Interviewer: A methionine stands out at this site on the target, a Rieske domain-containing protein. We have an 89-residue minibinder to set against it.

Target sequence: MVALGTDWTLAGHTGEIPVGQVKQVTVGDLRLAVCNLDGSFFAIEDVCTHDNGPLNQGCLEGEEIECPRHGALFNVRTGVATGMPAVMPVRTFAVQVDGDAIYVHVA

Starting binder: GKRYRITFEFYFYKNGKLVKEIVVVVEIRPSEEFNLKLFEPVFKAYKELGFDEEEYRRRFVDWLKRILRLIRKGKDPLEDTIRYEFYLQ

Computed backbone of the complex, before any changes:
């Protein structure tokens, strides 16, 4: 069990997000897309930088999430825009999994 | 089948200033492919403005494939206009 410091927030449980799936999670005023990439969890802001589209409604393939509106791609590990038409990266958030609990660092 | 009318607007910026705008209007059914000849002005702009034309053309074609897949799936209606901005230092 790893002791978590301040600013870590429970974002959900691993059983809620099957492999290859994405779930929207709200932490305060932030909307996050929590991604299960082959058993590892990653969190990005749930807003496409091209047109504010909801990334959680898109498809996760490999390390990339595809926005459902115009097909913009982002690397979920780094937030980098990897496919047109997005140019700017999305915010990323550190994730720690403790047992079945998923924690995100939002501060 | 349903025919989609998509207006693409491409904006090229150099040092923060708009230097080129290209508009391409496409009508396409889910059973069709994009006609890449309609986008040749974009590929020419890549070359003229100093982008790596081969890389950007490949990324552009990959993007068009993703758009067509979205149309074929029927998820989230596409807007009539898709805007993309290209930035050169």
């Amino acid at each position: 069990m790893v002791a978590l410091g301040t600013d870590w927030t429970l974002a959900g449980h691993t059983g809620e997000i099957p492999v290859g799936q994405v779930k929207q999670v709200t932490v305060g005023d932030l909307r996050l897309a929590v991604c299960n990439l082959d058993g590892s969890f990653f969190a990005i802001e749930d807003v496409c930088t091209h047109d504010n589209g909801p990334l959680n409604q898109g498809c996760l393939e490999g390390e990339e999430i595809e926005c459902p509106r115009h097909g913009a791609l982002f690397n979920v590990r780094t937030g980098v825009a990897t496919g047109m038409p997005a140019v700017m990266p999305v915010r990323t958030f550190a994730v720690q999994v403790d047992g079945d609990a998923i924690y995100v660092h939002v501060a | 089948g349903k025919r989609y009318r998509i207006t693409f607007e491409f904006y090229f910026y150099k040092n923060g200033k708009l230097v080129k705008e290209i508009v391409v209007v496409v009508e396409i059914r889910p059973s069709e492919e994009f006609n890449l000849k309609l986008f040749e002005p974009v590929f020419k702009a890549y070359k003229e403005l100093g982008f790596d034309e081969e890389e950007y053309r490949r990324r552009f074609v990959d993007w068009l494939k993703r758009i067509l897949r979205l149309i074929r799936k029927g998820k989230d209606p596409l807007e009539d206009t898709i805007r993309y901005e290209f930035y050169l230092q």

What surrounds that methionine?

Designer: Target Met84 meets binder Tyr56, Arg59, Phe60 and Trp63 from the second helix, and Tyr84 and Phe86 from the third strand. The same helix and strand also reach a target loop carrying His70. All structures and outcomes here are computed, and none comes from an assay. Each trial is compared with the template, meaning the best design so far.

Interviewer: The first trial is Ile82His, in the binder's third strand. What happens?

Designer: Predicted affinity falls sharply. Ile82 rests against target His70, whereas the histidine variant has no reliably modelled pose. That contact may need a nonpolar side chain, which a polar ring would replace poorly.

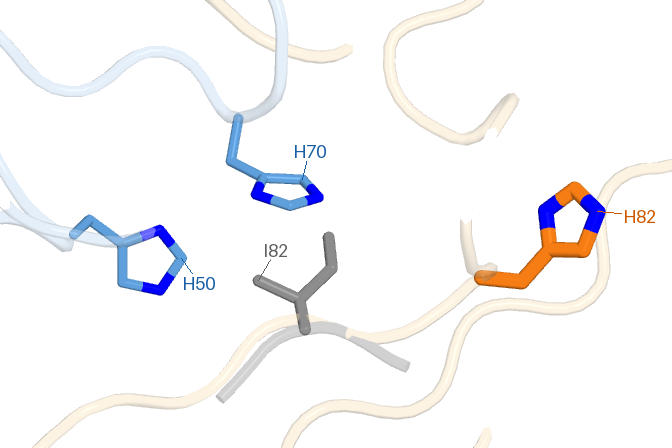
Ile82His overlaid on the template's pose, with the old side chain gray, the new one orange, and target His50 and His70 blue. Throughout, dashed lines are the polar contacts of just the one model drawn; the text follows the consensus of the predictions, so the two can differ.

Interviewer: What about Leu70Arg, in the second helix?

Designer: Computed binding goes down. Leucine lies against target Pro68 and His70, while arginine instead hydrogen-bonds to the Pro68 backbone. Binder Arg66 also stops packing against target Glu66, and binder Tyr87 leaves target Val87. The new bond apparently cannot repay the lost packing.

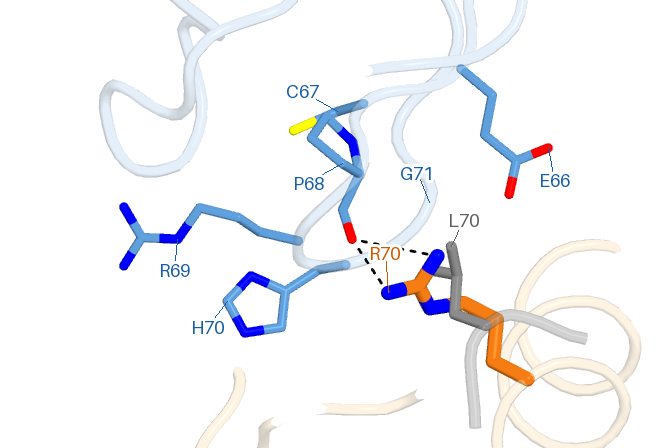
Leu70Arg beside the target stretch from Glu66 to Gly71.

Interviewer: And Glu79Gln, in the third strand?

Designer: Predicted affinity is essentially unchanged, so the template stays. Neither side chain keeps a steady contact with the target, which probably explains why removing the charge matters so little.

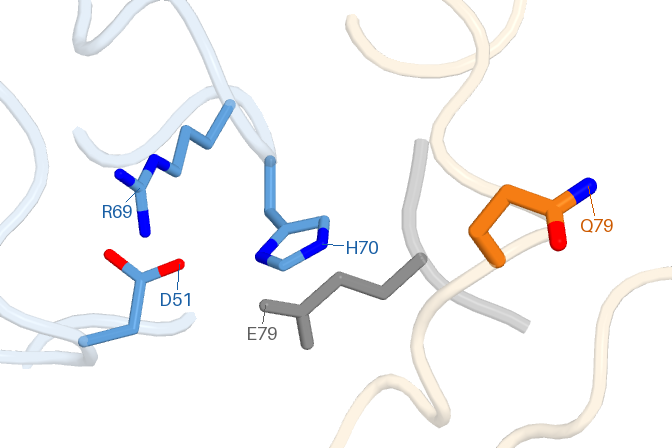
Glu79Gln with target Asp51, Arg69 and His70.

Interviewer: How does Arg66Met fare, in the helix?

Designer: It is predicted to impair binding severely. Arg66 lies along target Glu66 and Leu73 and hydrogen-bonds to the backbone at target Gly71 and Met84. With methionine, no dependable pose emerges. It keeps much of arginine's length but cannot donate those bonds, a likely reason for the loss.

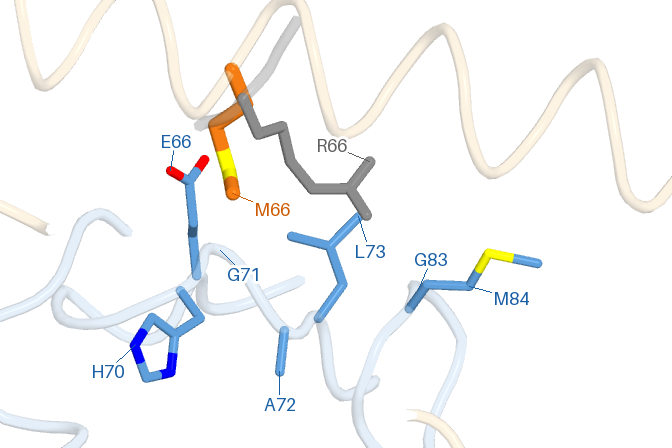
Arg66Met overlaid on the template's pose, near target Glu66, Gly71, Leu73 and Met84.

Interviewer: And Arg66Leu at the same position?

Designer: Computed binding again drops steeply, and the binder's placement is uncertain. Leucine is shorter and also lacks a side-chain donor, suggesting that hydrophobic packing alone cannot replace arginine's hold on the target backbone.

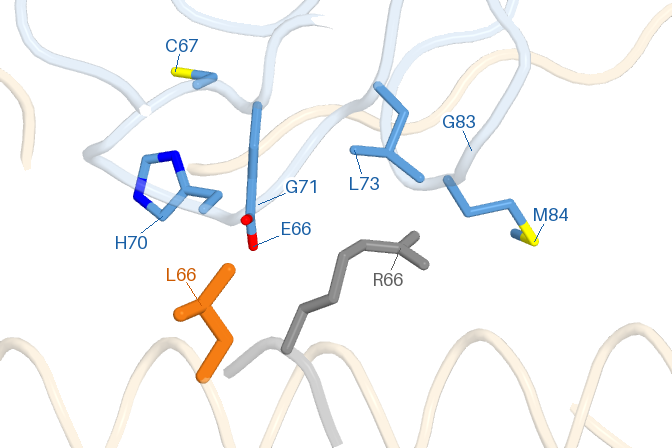
Arg66Leu among target Glu66, Gly71, Leu73 and Met84.

Interviewer: What does Tyr84Trp do in the strand?

Designer: Predicted affinity falls. The tyrosine touches target Met84, Pro85 and Val87, and tryptophan gives up Val87. Binder Phe60 also loses target Met84, and binder Leu70 loses target Pro68. The larger ring may nudge the helix out of its fit.

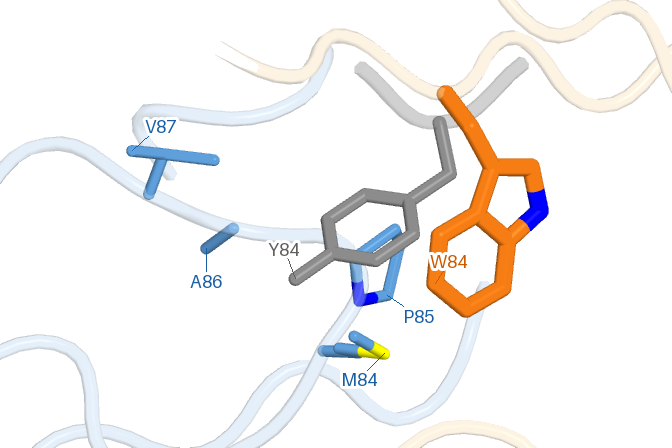
Tyr84Trp with target Met84, Pro85, Ala86 and Val87.

Interviewer: How about Ile82Asn?

Designer: Computed binding goes down. Asparagine trades isoleucine's packing against target His70 for a hydrogen bond to it, while binder Tyr84 loses contact with target Met84 and Val87. Nonpolar contact seems worth more here than the polar bond.

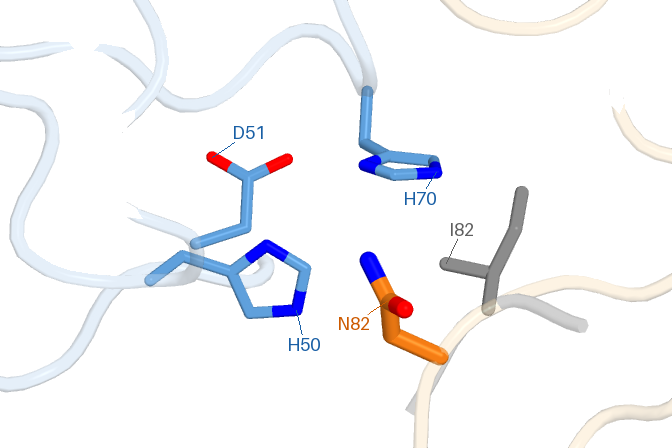
Ile82Asn near target His50, Asp51 and His70.

Interviewer: The next trial combines helix and strand mutations, Arg69His/Ile82Ser. What is the result?

Designer: Predicted affinity falls a long way, with no trustworthy pose. In the template, binder Arg69 forms a salt bridge with target Glu66, and Ile82 covers target His70. A mostly neutral histidine and a small polar serine could undo both, but their effects cannot be separated.

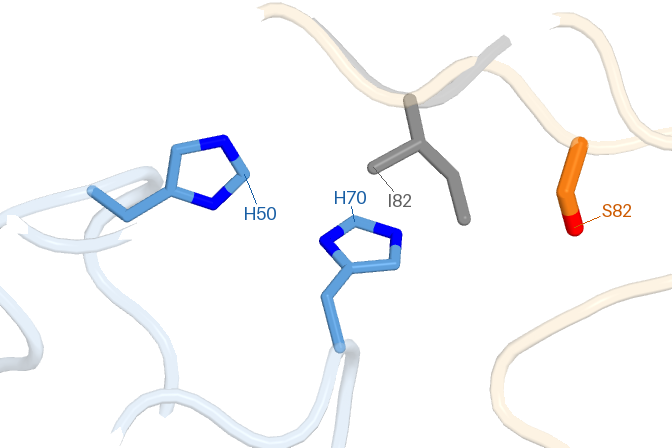
The Ile82Ser mutation overlaid on the template's pose, with target His50 and His70.

Interviewer: And the pair Arg66His/Tyr84Phe?

Designer: Together they are predicted to impair binding greatly, leaving no convincing placement. Histidine probably cannot reach the target backbone as Arg66 does, while phenylalanine removes the hydroxyl from the ring beside target Met84 and Pro85. The loss resembles the other Arg66 replacements, though this trial alone cannot assign blame.

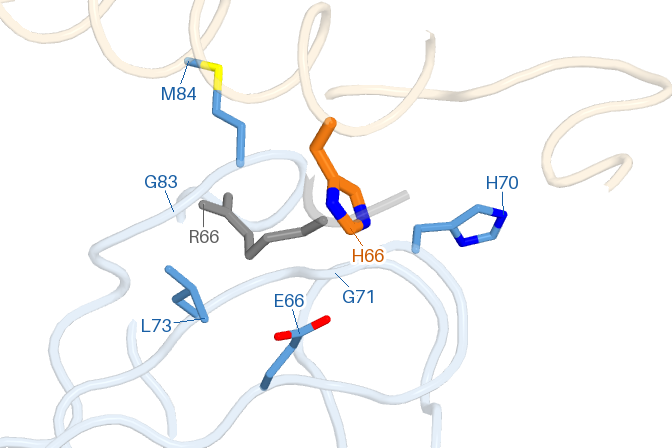
The Arg66His mutation with target Glu66, Gly71, Leu73 and Met84.

Interviewer: What about neighbours in the helix, Arg66Leu/Ile67Glu?

Designer: Computed binding goes down sharply, and the pose is again unresolved. Ile67 only grazes target His70, and glutamate there might place a charge in nonpolar surroundings. But Arg66Leu causes a large predicted loss by itself, so this says little about the glutamate.

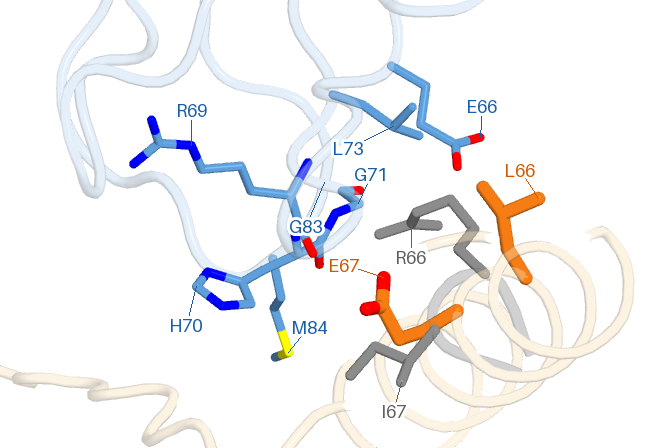
Arg66Leu/Ile67Glu overlaid on the template's pose, near target Glu66, His70, Gly71 and Met84.

Interviewer: How does Ile82Arg compare with the template?

Designer: Predicted affinity falls steeply. Isoleucine's contact with target His70 gives way to a complex too uncertain to interpret. Histidine, asparagine and arginine all do worse here, which points to a preference for a compact hydrophobic side chain.

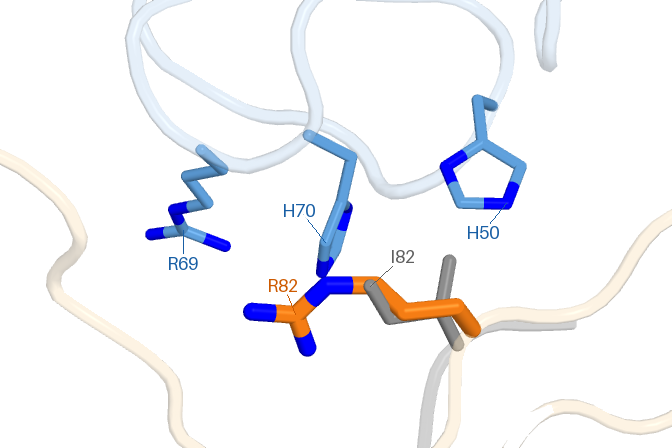
Ile82Arg with target His50, Arg69 and His70.

Interviewer: What does Asp76Leu do, in a binder loop?

Designer: Computed binding goes up, and this variant becomes the template. Aspartate has no lasting target contact, and leucine only brushes target Arg69 and His70. So light a touch hardly explains the gain, although a nonpolar residue might help the loop settle at the edge of the interface.

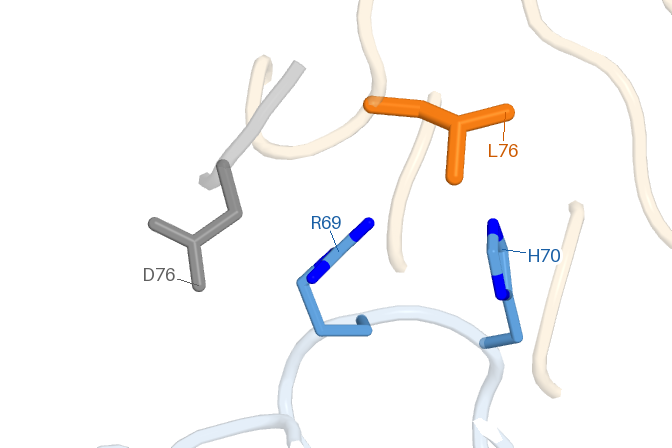
Asp76Leu near target Arg69 and His70, with the previous binder overlaid on the new pose.

Interviewer: On that template, what does Tyr84Phe do alone?

Designer: It is predicted to improve binding, and is carried forward with Leu76. Phenylalanine keeps target Met84 and Pro85 but lets go of Val87. Binder Phe86 regains a contact with Met84 that the template lacks, while binder Arg66 stops packing against target Gly71. This nonpolar patch may prefer a ring without a hydroxyl. The result also suggests that Arg66His drives the loss in the earlier pair.

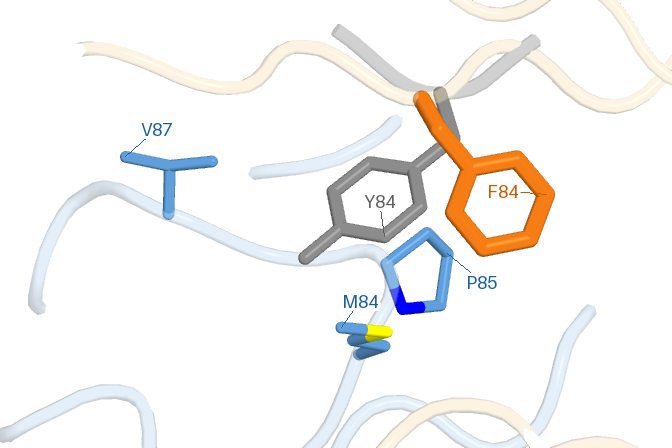
Tyr84Phe beside target Met84, Pro85 and Val87.

Interviewer: Back in the helix, what about Leu70Glu?

Designer: Predicted affinity falls heavily. Leucine leans on target His70 in this template, whereas glutamate brings a negative charge close to target Glu66. Repulsion probably adds to the cost of losing a hydrophobic contact.

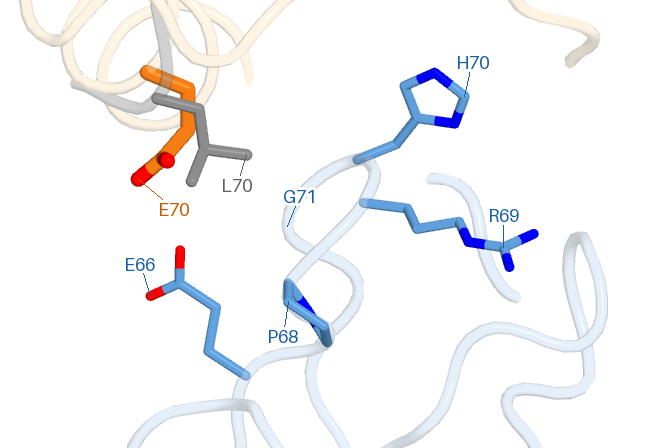
Leu70Glu with target Glu66, Pro68 and His70.

Interviewer: And the binder mutation Arg69Tyr?

Designer: Computed binding goes down by a wide margin. The salt bridge to target Glu66 disappears, and tyrosine finds no steady partner. Binder Arg66 also loses its contact with target Leu73 and its hydrogen bond to the Met84 backbone, so the salt bridge may help hold this part of the helix in place.

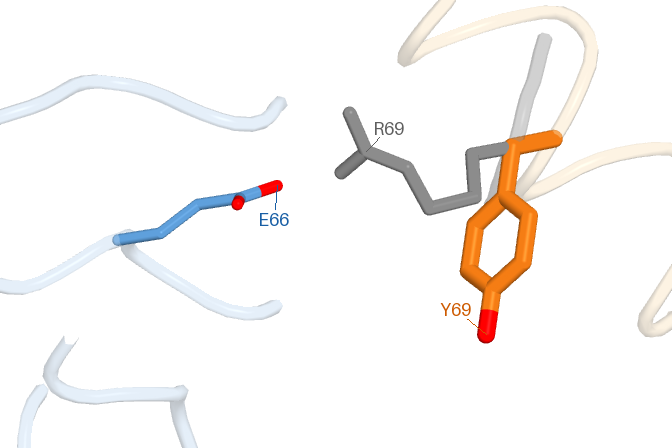
Arg69Tyr with target Glu66.

Interviewer: What happens with Phe84Trp?

Designer: It is predicted to impair binding strongly. Phenylalanine contacts target Met84 and Pro85, but tryptophan keeps only the proline. Although binder Tyr56 picks up Met84, binder Phe86 loses it, and Tyr87 leaves target Val87. Tryptophan does worse on both templates, plausibly because it is too bulky for the strand to lie close.

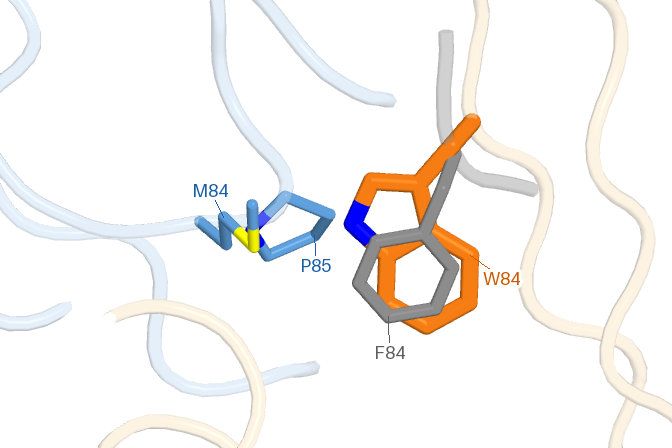
Phe84Trp beside target Met84 and Pro85.

Interviewer: How about Trp63Ser/Ile67Leu, both in the helix?

Designer: Predicted affinity rises, and both mutations join the template. Trp63 contacts target Met84 and Pro85 and hydrogen-bonds to the His70 backbone, while serine retains only Met84. Leu67 sits against target His70, as Ile67 does in the preceding template. Binder Tyr56 gains packing with target Met84, and Arg66 with target Gly71. Removing the large ring may let the helix seat better, but neither mutation is tested alone, so the credit belongs to the pair.

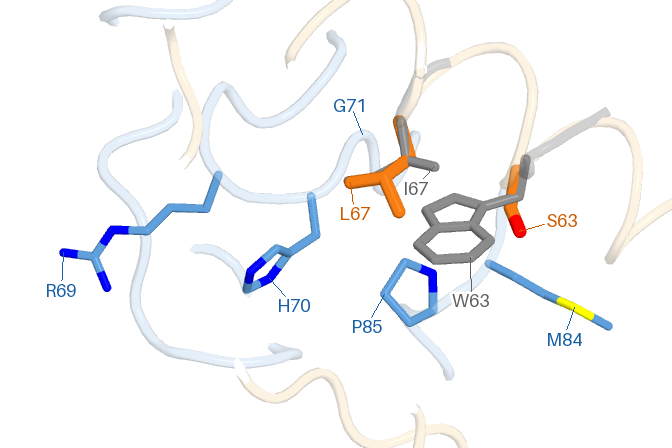
Trp63Ser/Ile67Leu with target His70, Gly71, Met84 and Pro85.

Interviewer: What does Leu70Arg do in this setting?

Designer: Computed binding goes down, so leucine stays. This time arginine preserves the packing against target Pro68 and His70 and adds hydrogen bonds to the backbone of target Pro68 and Arg69, though binder Leu67 loses His70. The contacts do not fully explain the drop. Partly burying a charge may be costly here, which would fit both arginine trials and the glutamate one.

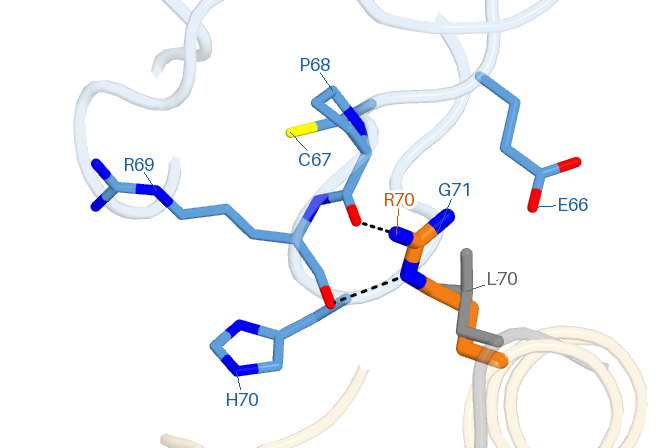
Leu70Arg alongside target Pro68, Arg69 and His70.

Interviewer: Which design ranks best overall?

Designer: The one carrying Trp63Ser/Ile67Leu/Asp76Leu/Tyr84Phe. Its predicted binding is far better than the starting design's, and its interface is modelled with confidence. In it, binder Asp80 also touches and hydrogen-bonds to target His70, and the backbone of binder Arg83 keeps its hydrogen bond to target His50.

Final sequence: GKRYRITFEFYFYKNGKLVKEIVVVVEIRPSEEFNLKLFEPVFKAYKELGFDEEEYRRRFVDSLKRLLRLIRKGKLPLEDTIRFEFYLQ

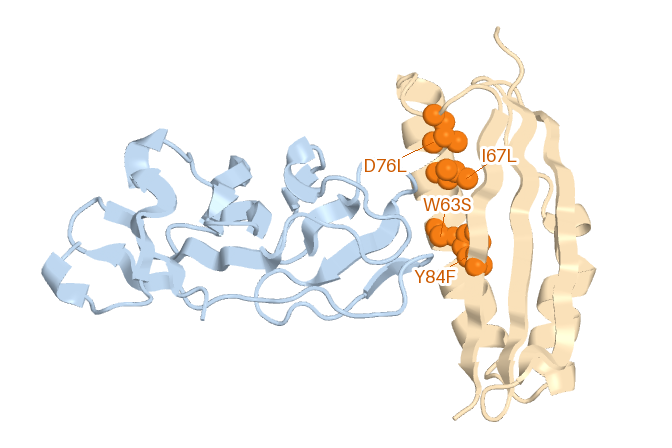
The whole final complex, with the target pale blue, the binder pale orange, and side chains that differ from the start as orange spheres.

Interviewer: So what does this target want from a binder?

Designer: The predictions favor arginine at binder position 66, bonding to the target backbone at Gly71 and Met84, and at position 69, pairing with target Glu66. Around target His70, they favor aliphatic side chains, especially binder Leu70 and Ile82, with leucine preferred to aspartate at the more peripheral position 76.

Over target Met84 and Pro85, phenylalanine is the best of the rings tried at binder position 84. Binder Tyr56, Arg59, Phe60 and Phe86 also surround the methionine, and Tyr87 meets target Val87, though no trial varies them. Binder Ser63 and Leu67 are favored as a pair.

The predictions argue against replacing binder Arg66 or Arg69, placing tryptophan at position 84, or putting charged residues at 70 and polar ones at 82, even when they offer a new hydrogen bond.